An antibody against the 4Fe-4S-binding delta subunit of bacterial 2-oxoglutarate/2-oxoacid ferredoxin oxidoreductase faced a problem of mixed chemistry. The site combined acidic and basic side chains, exposed loop backbone and a few nonpolar groups. Burying a polar group strips away its water, a cost that well-placed partners must repay.

Target sequence: MGKPKLKQHHINRDWCKGCGICVEFCPKNVLELDSRDKVTAVRPQDCICCKLCELRCPDLAIEIEIEE

Starting antibody Fv: VH: EVQLLESGGGLVQPGGSLRLSCAASGFTYDIARISWVRQAPGKGLEWVSSIRLITGITYYADSVKGRFTISRDNSKNTLYLQMNSLRAEDTAVYYCARTLYNYGVRLNAFDVWGQGTTVTVSS VL: QAVLTQPASLSASPGASASLTCTLRSGFNVDDNWIYWYQQKPGSPPQYLLRYLEDSKKQQGSGVPSRFSGSKDASANAGILLISGLQSEDEADYYCMIRQHSVRVFGGGTKLTVL

Predicted starting complex, target first:
């Protein structure tokens, strides 16, 4: 029963270059690029805390914070 | 090296069904989306549907939601557009097109297109 | 009302420049959108030309001549495709596109005639 719960995504829009890696690998479709190609969390309630987005971001623009 | 080839177009009556195929070659490890984009005779382009190749997550235009289903064969080299409850306004040339992750900048552009397959919905 | 509006046709002489506009509907801001451009010649699928956000953030499609360039007119809420040094082979239909969430929206297209 110890499923992690997302507290929030931390997104640095200045560092985000819009590559879309995090969007494509998100298994729950939590992330999208906005119209300027900056990542946003549009469905944070569906996040499973897999960390693929933070681990794969080549620009270190996105991290997740997990509730204790 | 990437090629897309559509097939399965034809004449169908309103209310009928048709399945289009998109044979993809020349990419195996790419992060990509394959989309269907259509063009009615003498008209402009309209995005219809997309699928993410990594996760299989799908997207649809409002005009086709509930009627069309994009899918991928387990072989990973063919994608399909199942079109049900067809209407006259679905008459178009249907293209499959790719957006590809490219290290540096994801373009979100359709950078590879097939030659298209024609669907005519008429009584 | 259409999200993107393009003039139906435009004519220009060989060697001249053509400026093709793509006007966003009220409620959309051109400054907040990448504007994508595609060329389609008769009997052929569309081909990607370029995309433009601002002068420091733009991208030319592979093999696309540098005489094709993007810009914006913020006061008109419009993206602009500039084609300089027009050649007869530039006669084609030109489409703009924007992306809203997972949805892609095309303009109606402009037929460019080079005479």
């Amino acid at each position: 029963m110890g499923k992690p719960k997302l507290k929030q995504h931390h997104i640095n829009r200045d560092w985000c270059k819009g590559c879309g890696i995090c969007v494509e690998f998100c298994p729950k479709n939590v992330l999208e690029l906005d119209s300027r190609d900056k990542v946003t969390a549009v469905r944070p309630q569906d996040c499973i805390c897999c960390k693929l987005c933070e681990l794969r971001c080549p620009d270190l623009a996105i991290e997740i914070e997990i509730e204790e | 090296e990437v090629q897309l080839l559509e097939s399965g177009g034809g004449l169908v009556q309103p209310g009928g069904s048709l399945r289009l195929s998109c044979a993809a070659s020349g990419f195996t490890y790419d992060i990509a989306r394959i989309s269907w984009v259509r063009q009615a005779p003498g008209k402009g382009l309209e995005w219809v549907s997309s699928i993410r190749l990594i996760t299989g997550i799908t997207y649809y235009a409002d005009s086709v939601k509930g009627r069309f289903t994009i899918s991928r064969d387990n072989s990973k080299n063919t994608l399909y557009l199942q079109m049900n409850s067809l209407r006259a306004e679905d008459t178009a040339v249907y293209y499959c097109a790719r957006t590809l992750y490219n290290y540096g900048v994801r373009l979100n552009a359709f950078d590879v297109w097939g030659q298209g397959t024609t669907v005519t919905v008429s009584s | 009302q259409a999200v993107l509006t393009q003039p139906a046709s435009l004519s220009a002489s060989p060697g001249a420049s053509a400026s093709l506009t793509c006007t966003l509907r009220s409620g959309f801001n051109v400054d907040d959108n990448w504007i994508y451009w595609y060329q389609q010649k008769p009997g052929s699928p569309p081909q990607y030309l370029l995309r433009y956000l601002e002068d420091s953030k733009k991208q030319q499609g592979s093999g696309v001549p540098s005489r094709f360039s993007g810009s914006k007119d913020a006061s008109a809420n419009a993206g602009i495709l500039l084609i300089s040094g027009l050649q007869s082979e530039d006669e084609a239909d030109y489409y703009c596109m924007i992306r809203q969430h997972s949805v892609r929206v095309f303009g109606g297209g402009t037929k460019l005639t080079v005479l």

All structures and outcomes were computed rather than measured, with each effect judged by comparing predicted interfaces. Binder residues are marked HC (heavy chain) or LC (light chain), and unmarked residues belong to the target. Numbering is sequential along each chain. The template is the best design so far, initially the starting Fv.

## Design 1: HC 101 and LC 99

With HC Tyr101→Gly/LC Arg99→Thr installed, the antibody was predicted to be a far inferior binder. HC Tyr101, in CDR-H3, had rested against Cys19 and Ile21. LC Arg99, in CDR-L3, had touched Leu33, hydrogen-bonded to the backbone of Leu33 and Asp34, and formed a salt bridge with Asp37. The smaller residues probably could not span these distances, but no reliable complex emerged, and their effects could not be separated.

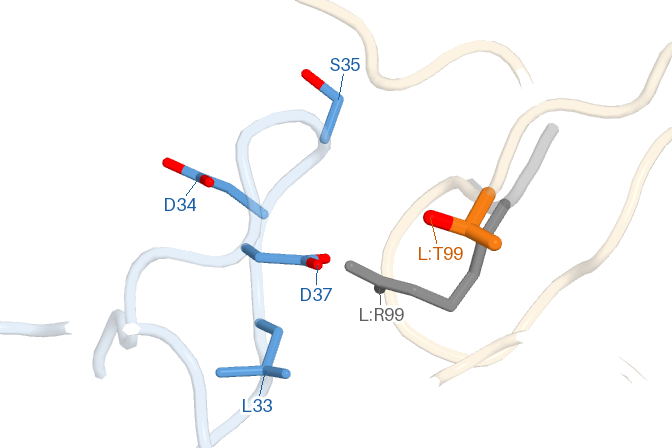
LC Arg99→Thr is shown with the old side chain gray, the new one orange and target residues Leu33, Asp34, Ser35 and Asp37 blue. Here and below, any dashes link polar atoms that lie close in one sampled model; some don't hold up in repeat predictions, and the text doesn't count them.

## Design 2: LC 31

Upon LC Asp31→Glu, the complex was predicted to form about as readily. Both versions of this CDR-L1 residue bonded to Arg36 through their own backbone, which likely made side-chain length unimportant. The template was unchanged.

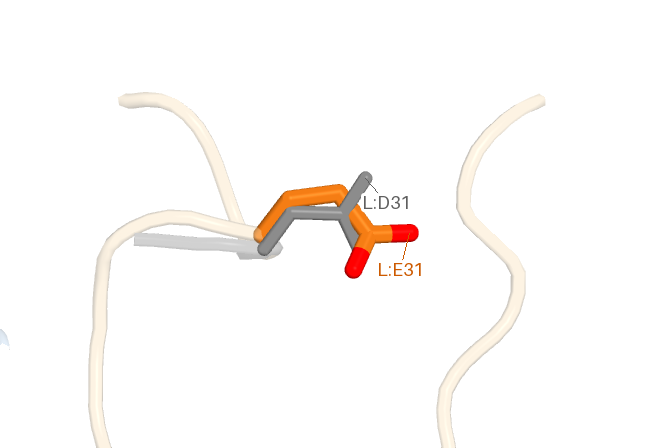
LC Asp31→Glu is shown with no target residue near enough to be drawn.

## Design 3: HC 52

In the HC Arg52→Gln variant, the modelled interaction was strengthened. The CDR-H2 arginine had lain against Val23 and Glu24, hydrogen-bonding to Asn29 and the Val23 backbone. Glutamine instead touched and hydrogen-bonded to Glu24, while LC His101 gained contact with Asp34. Because HC Arg33 already paired with Glu24, a compact neutral donor may have fitted better than another positive charge. This variant became the template.

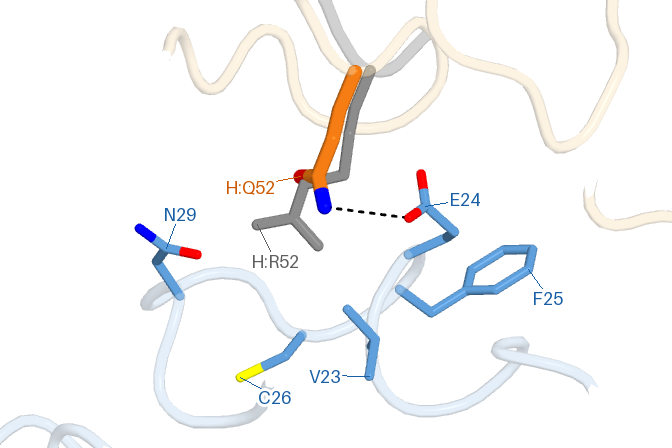
HC Arg52→Gln is shown beside target Val23, Glu24, Phe25 and Asn29.

## Design 4: HC 101

As a result of HC Tyr101→Trp, predicted affinity held. In the new template, the tyrosine lay against Glu24 and Leu33. Tryptophan only grazed Cys19, but LC Trp34 gained a hydrogen bond to Asp37, perhaps offsetting the lost packing. The mutation was not kept.

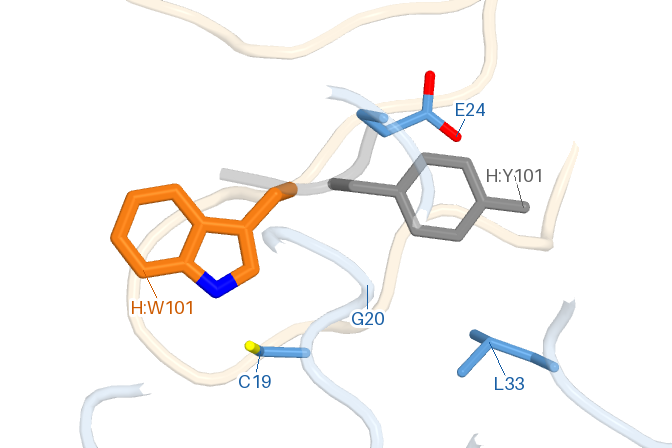
HC Tyr101→Trp is shown with target Cys19, Glu24 and Leu33.

## Design 5: LC 99 and 101

With LC Arg99→Ile/LC His101→Asp installed, the antibody was expected to be an inferior binder. Isoleucine lost the arginine's hold on Leu33, Asp34 and Asp37. Aspartate put a negative charge beside Glu32, where histidine had made a hydrogen bond. HC Asn108 also lost its bond to Asp37, and LC Trp34 its backbone bond to Ser35 and packing against Arg36. Lost attraction and new repulsion plausibly loosened this acidic stretch, and the pair was discarded.

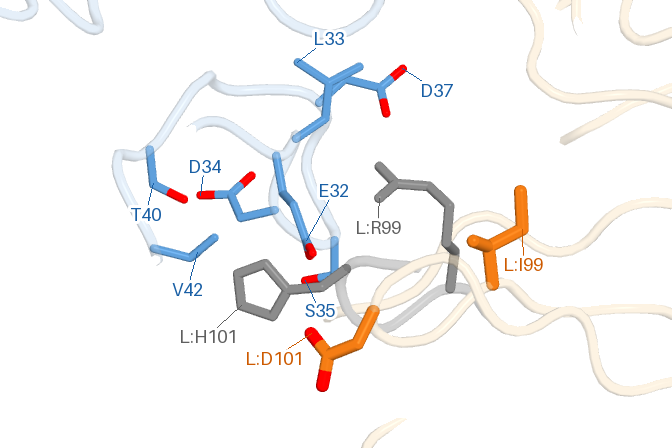
LC Arg99→Ile/LC His101→Asp is shown facing target Glu32, Leu33, Asp34 and Asp37.

## Design 6: HC 101

Upon HC Tyr101→Lys, the complex was predicted to form less readily. Lysine gave up the ring's contacts with Glu24 and Leu33 and found no lasting partner. A flexible cation was apparently a poor substitute for an aromatic surface, even near an acid, and tyrosine stayed.

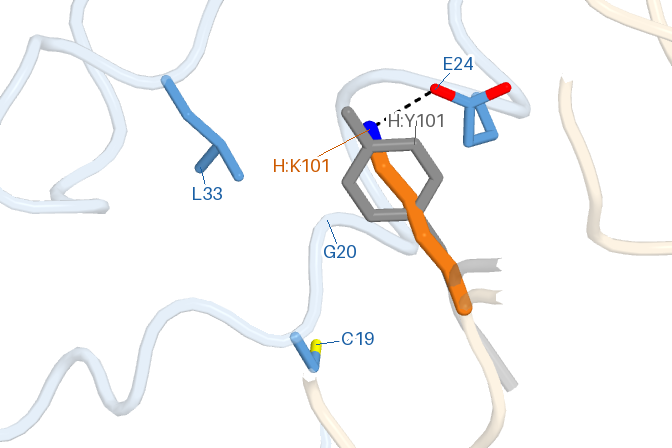
HC Tyr101→Lys is shown near target Cys19, Glu24 and Leu33.

## Design 7: HC 33 and LC 51

In the HC Arg33→Ala/LC Arg51→Leu variant, the computed interaction was greatly weakened. HC Arg33, in CDR-H1, had formed a salt bridge with Glu24, and the framework residue LC Arg51 another with Asp37. Nonpolar side chains cannot compensate a buried carboxylate, which may explain why the antibody could not be placed with confidence. Both arginines stayed, their individual contributions unresolved.

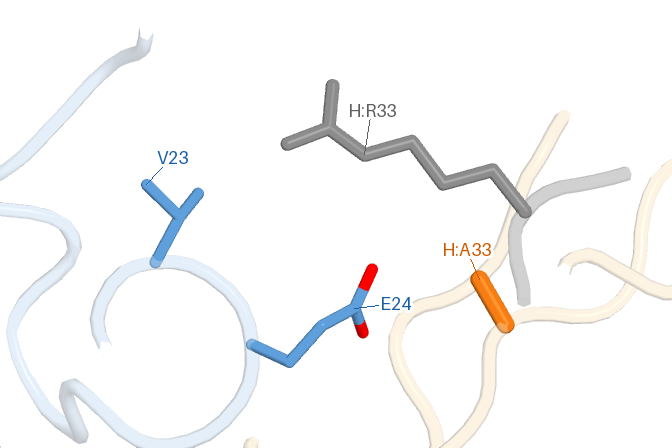
HC Arg33→Ala is shown beside target Val23 and Glu24.

## Design 8: HC 102 and 106

As a result of HC Asn102→Gly/HC Arg106→Asn, predicted affinity increased greatly. HC Asn102 had lacked a stable contact, whereas glycine made a backbone-to-backbone hydrogen bond with Cys19. HC Arg106 had touched Lys17 and bonded to its backbone in the template, but its replacement had no consistent partner. Glycine's flexibility may have let CDR-H3 approach more closely, and removing a cation near Lys17 may also have helped. Both mutations entered the template.

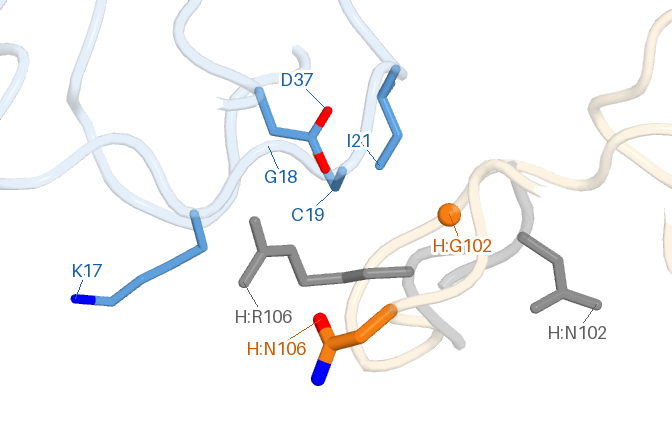
HC Asn102→Gly/HC Arg106→Asn is shown with target Lys17, Cys19 and Ile21.

## Design 9: LC 33

With LC Asn33→His installed, the antibody was predicted to be an equivalent binder. The ring settled against Ser35, which asparagine had only brushed, and the LC Ser102 backbone gained a hydrogen bond to Glu32. These additions apparently brought little net benefit, and the template stood.

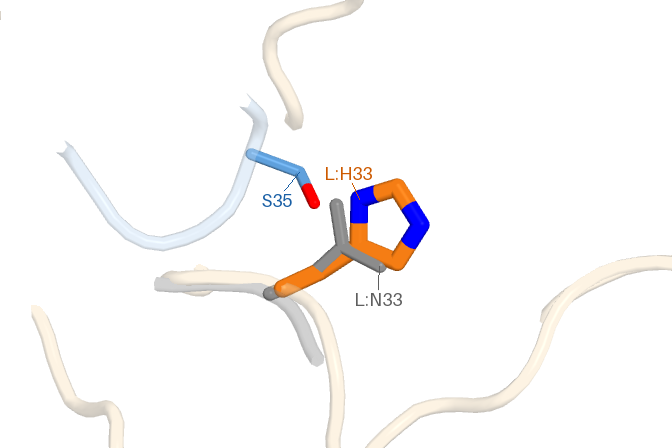
LC Asn33→His is shown next to target Ser35.

## Design 10: HC 102

Upon HC Gly102→Met, the complex was expected to form less readily. The backbone bond to Cys19 disappeared, and methionine, like the earlier asparagine, made no persistent contact. This suggested that a side chain here hindered the backbone's approach, so glycine remained the favored residue.

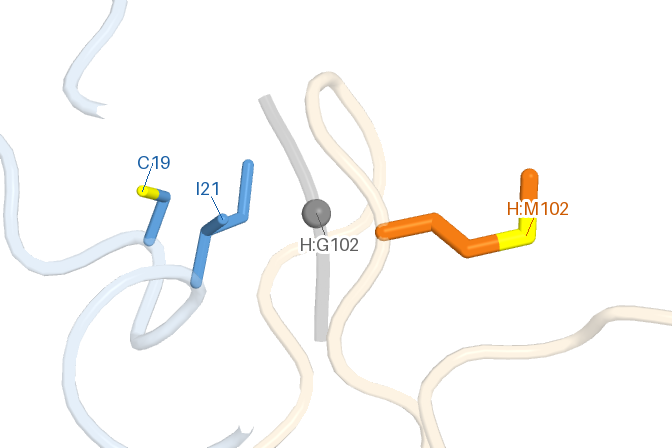
HC Gly102→Met is shown near target Cys19 and Ile21.

## Design 11: LC 101

In the LC His101→Thr variant, the modelled interaction was preserved. Threonine still touched and hydrogen-bonded to Glu32. Contact with Asp34 was lost, perhaps balanced by a new bond from the LC Ser102 backbone to Glu32. The template kept histidine.

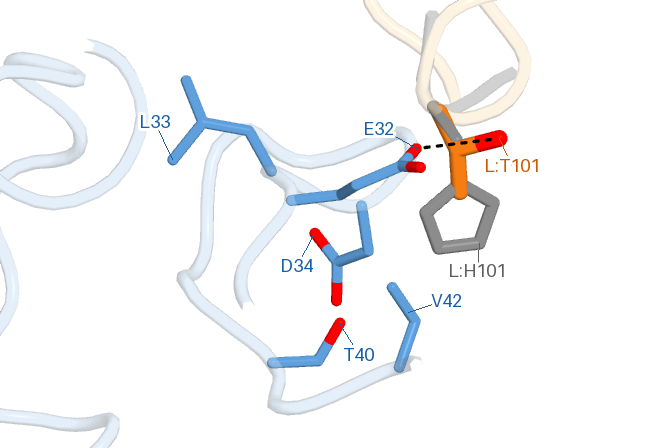
LC His101→Thr is shown with target Glu32, Asp34 and Val42.

## Design 12: HC 101 and LC 32

As a result of HC Tyr101→Arg/LC Asp32→Leu, predicted affinity decreased sharply. Where tyrosine had touched Glu24, arginine added a salt bridge to it and reached Gly20 and Leu33. Leucine retained the backbone bond to Ser35 and leaned on Arg36. However, hydrogen bonds from HC Gln52 to Glu24 and from the LC Asp31 backbone to Arg36 were lost. Competition for Glu24, removal of an acid near Arg36, or both may have outweighed the gains. Neither mutation was kept.

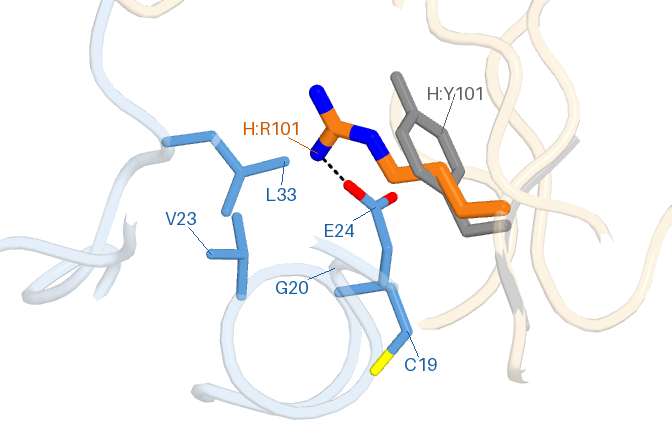
HC Tyr101→Arg is shown among target Gly20, Glu24 and Leu33.

## Design 13: HC 33 and LC 101

With HC Arg33→Ser/LC His101→Ile installed, the antibody was predicted to be a far inferior binder. Serine could not reproduce the salt bridge to Glu24, nor isoleucine the side-chain hydrogen bond to Glu32, and no dependable binding arrangement was found. The resemblance to design 7 pointed toward HC Arg33, although it was never mutated alone. The template stood.

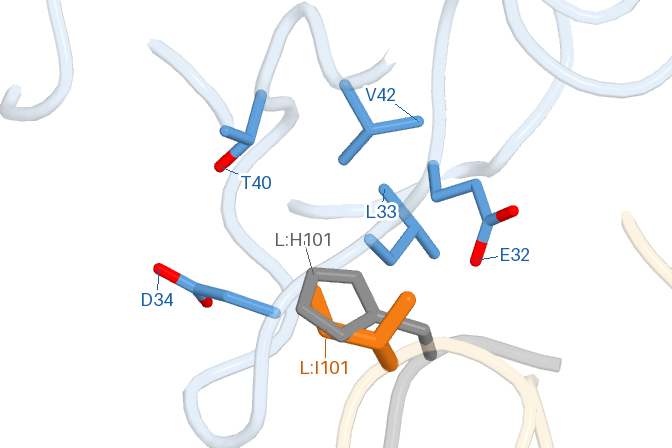
LC His101→Ile is shown beside target Glu32, Asp34 and Val42.

## Design 14: HC 103

Upon HC Tyr103→Phe, the complex was predicted to form about as readily. Both rings rested on Pro58, suggesting that the hydroxyl contributed little in this template. Tyrosine was retained.

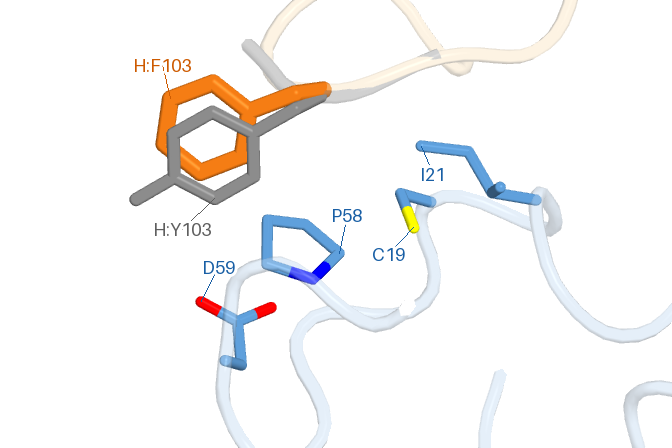
HC Tyr103→Phe is shown near target Pro58 and Asp59.

## Design 15: LC 34 and 101

In the LC Trp34→Tyr/LC His101→Leu variant, the computed interaction was strengthened. Tyrosine preserved the backbone bond to Ser35 and the packing against Arg36 and Asp37, but lost a hydrogen bond to the Arg36 backbone. Leucine still touched Glu32, without histidine's hydrogen bond, and exchanged contact with Asp34 for Val42. LC Ser102 now bonded to Glu32 through both backbone and side chain. Gaining nonpolar contact while a neighbor satisfied the acid may explain the improvement, although neither mutation was tested alone. Both were kept.

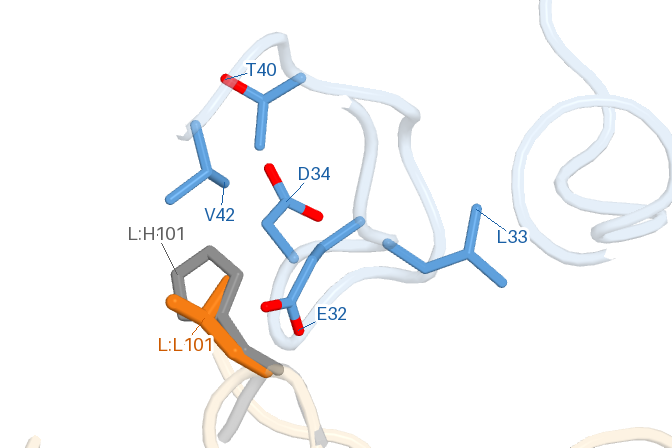
LC His101→Leu is shown with target Glu32, Asp34 and Val42.

## What the target wanted

Design 15 was best overall and was predicted to bind far better than the starting Fv. It carried HC Arg52→Gln/HC Asn102→Gly/HC Arg106→Asn/LC Trp34→Tyr/LC His101→Leu.

Final sequence: VH: EVQLLESGGGLVQPGGSLRLSCAASGFTYDIARISWVRQAPGKGLEWVSSIQLITGITYYADSVKGRFTISRDNSKNTLYLQMNSLRAEDTAVYYCARTLYGYGVNLNAFDVWGQGTTVTVSS VL: QAVLTQPASLSASPGASASLTCTLRSGFNVDDNYIYWYQQKPGSPPQYLLRYLEDSKKQQGSGVPSRFSGSKDASANAGILLISGLQSEDEADYYCMIRQLSVRVFGGGTKLTVL

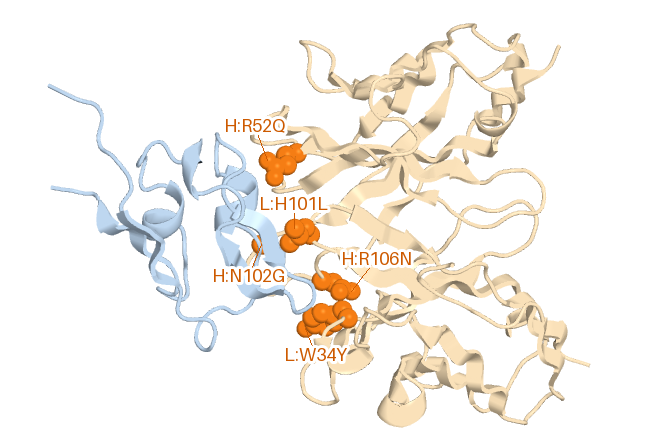
The final complex is shown with the target pale blue, the binder pale orange and side chains that differ from the start as orange spheres.

The predictions favored an arginine and a neutral donor at each of two acids: HC Arg33 and HC Gln52 at Glu24, and LC Arg51 and HC Asn108 at Asp37, reinforced there by LC Arg99. In CDR-H3 they favored glycine at HC 102, bonded to the Cys19 backbone and flanked by aromatic rings, together with a neutral HC 106. In the light chain they favored tyrosine at LC 34 combined with leucine at LC 101. The final model also placed HC Ile31 and HC Ile54 against Phe25, and the acids LC Asp32 and LC Glu54 against Arg36.

The predictions disfavored variants lacking those salt-bridging arginines, a bulky residue at HC 102 and a cation at HC 101. On the evidence of a paired mutation only, they also argued against placing an acid beside Glu32.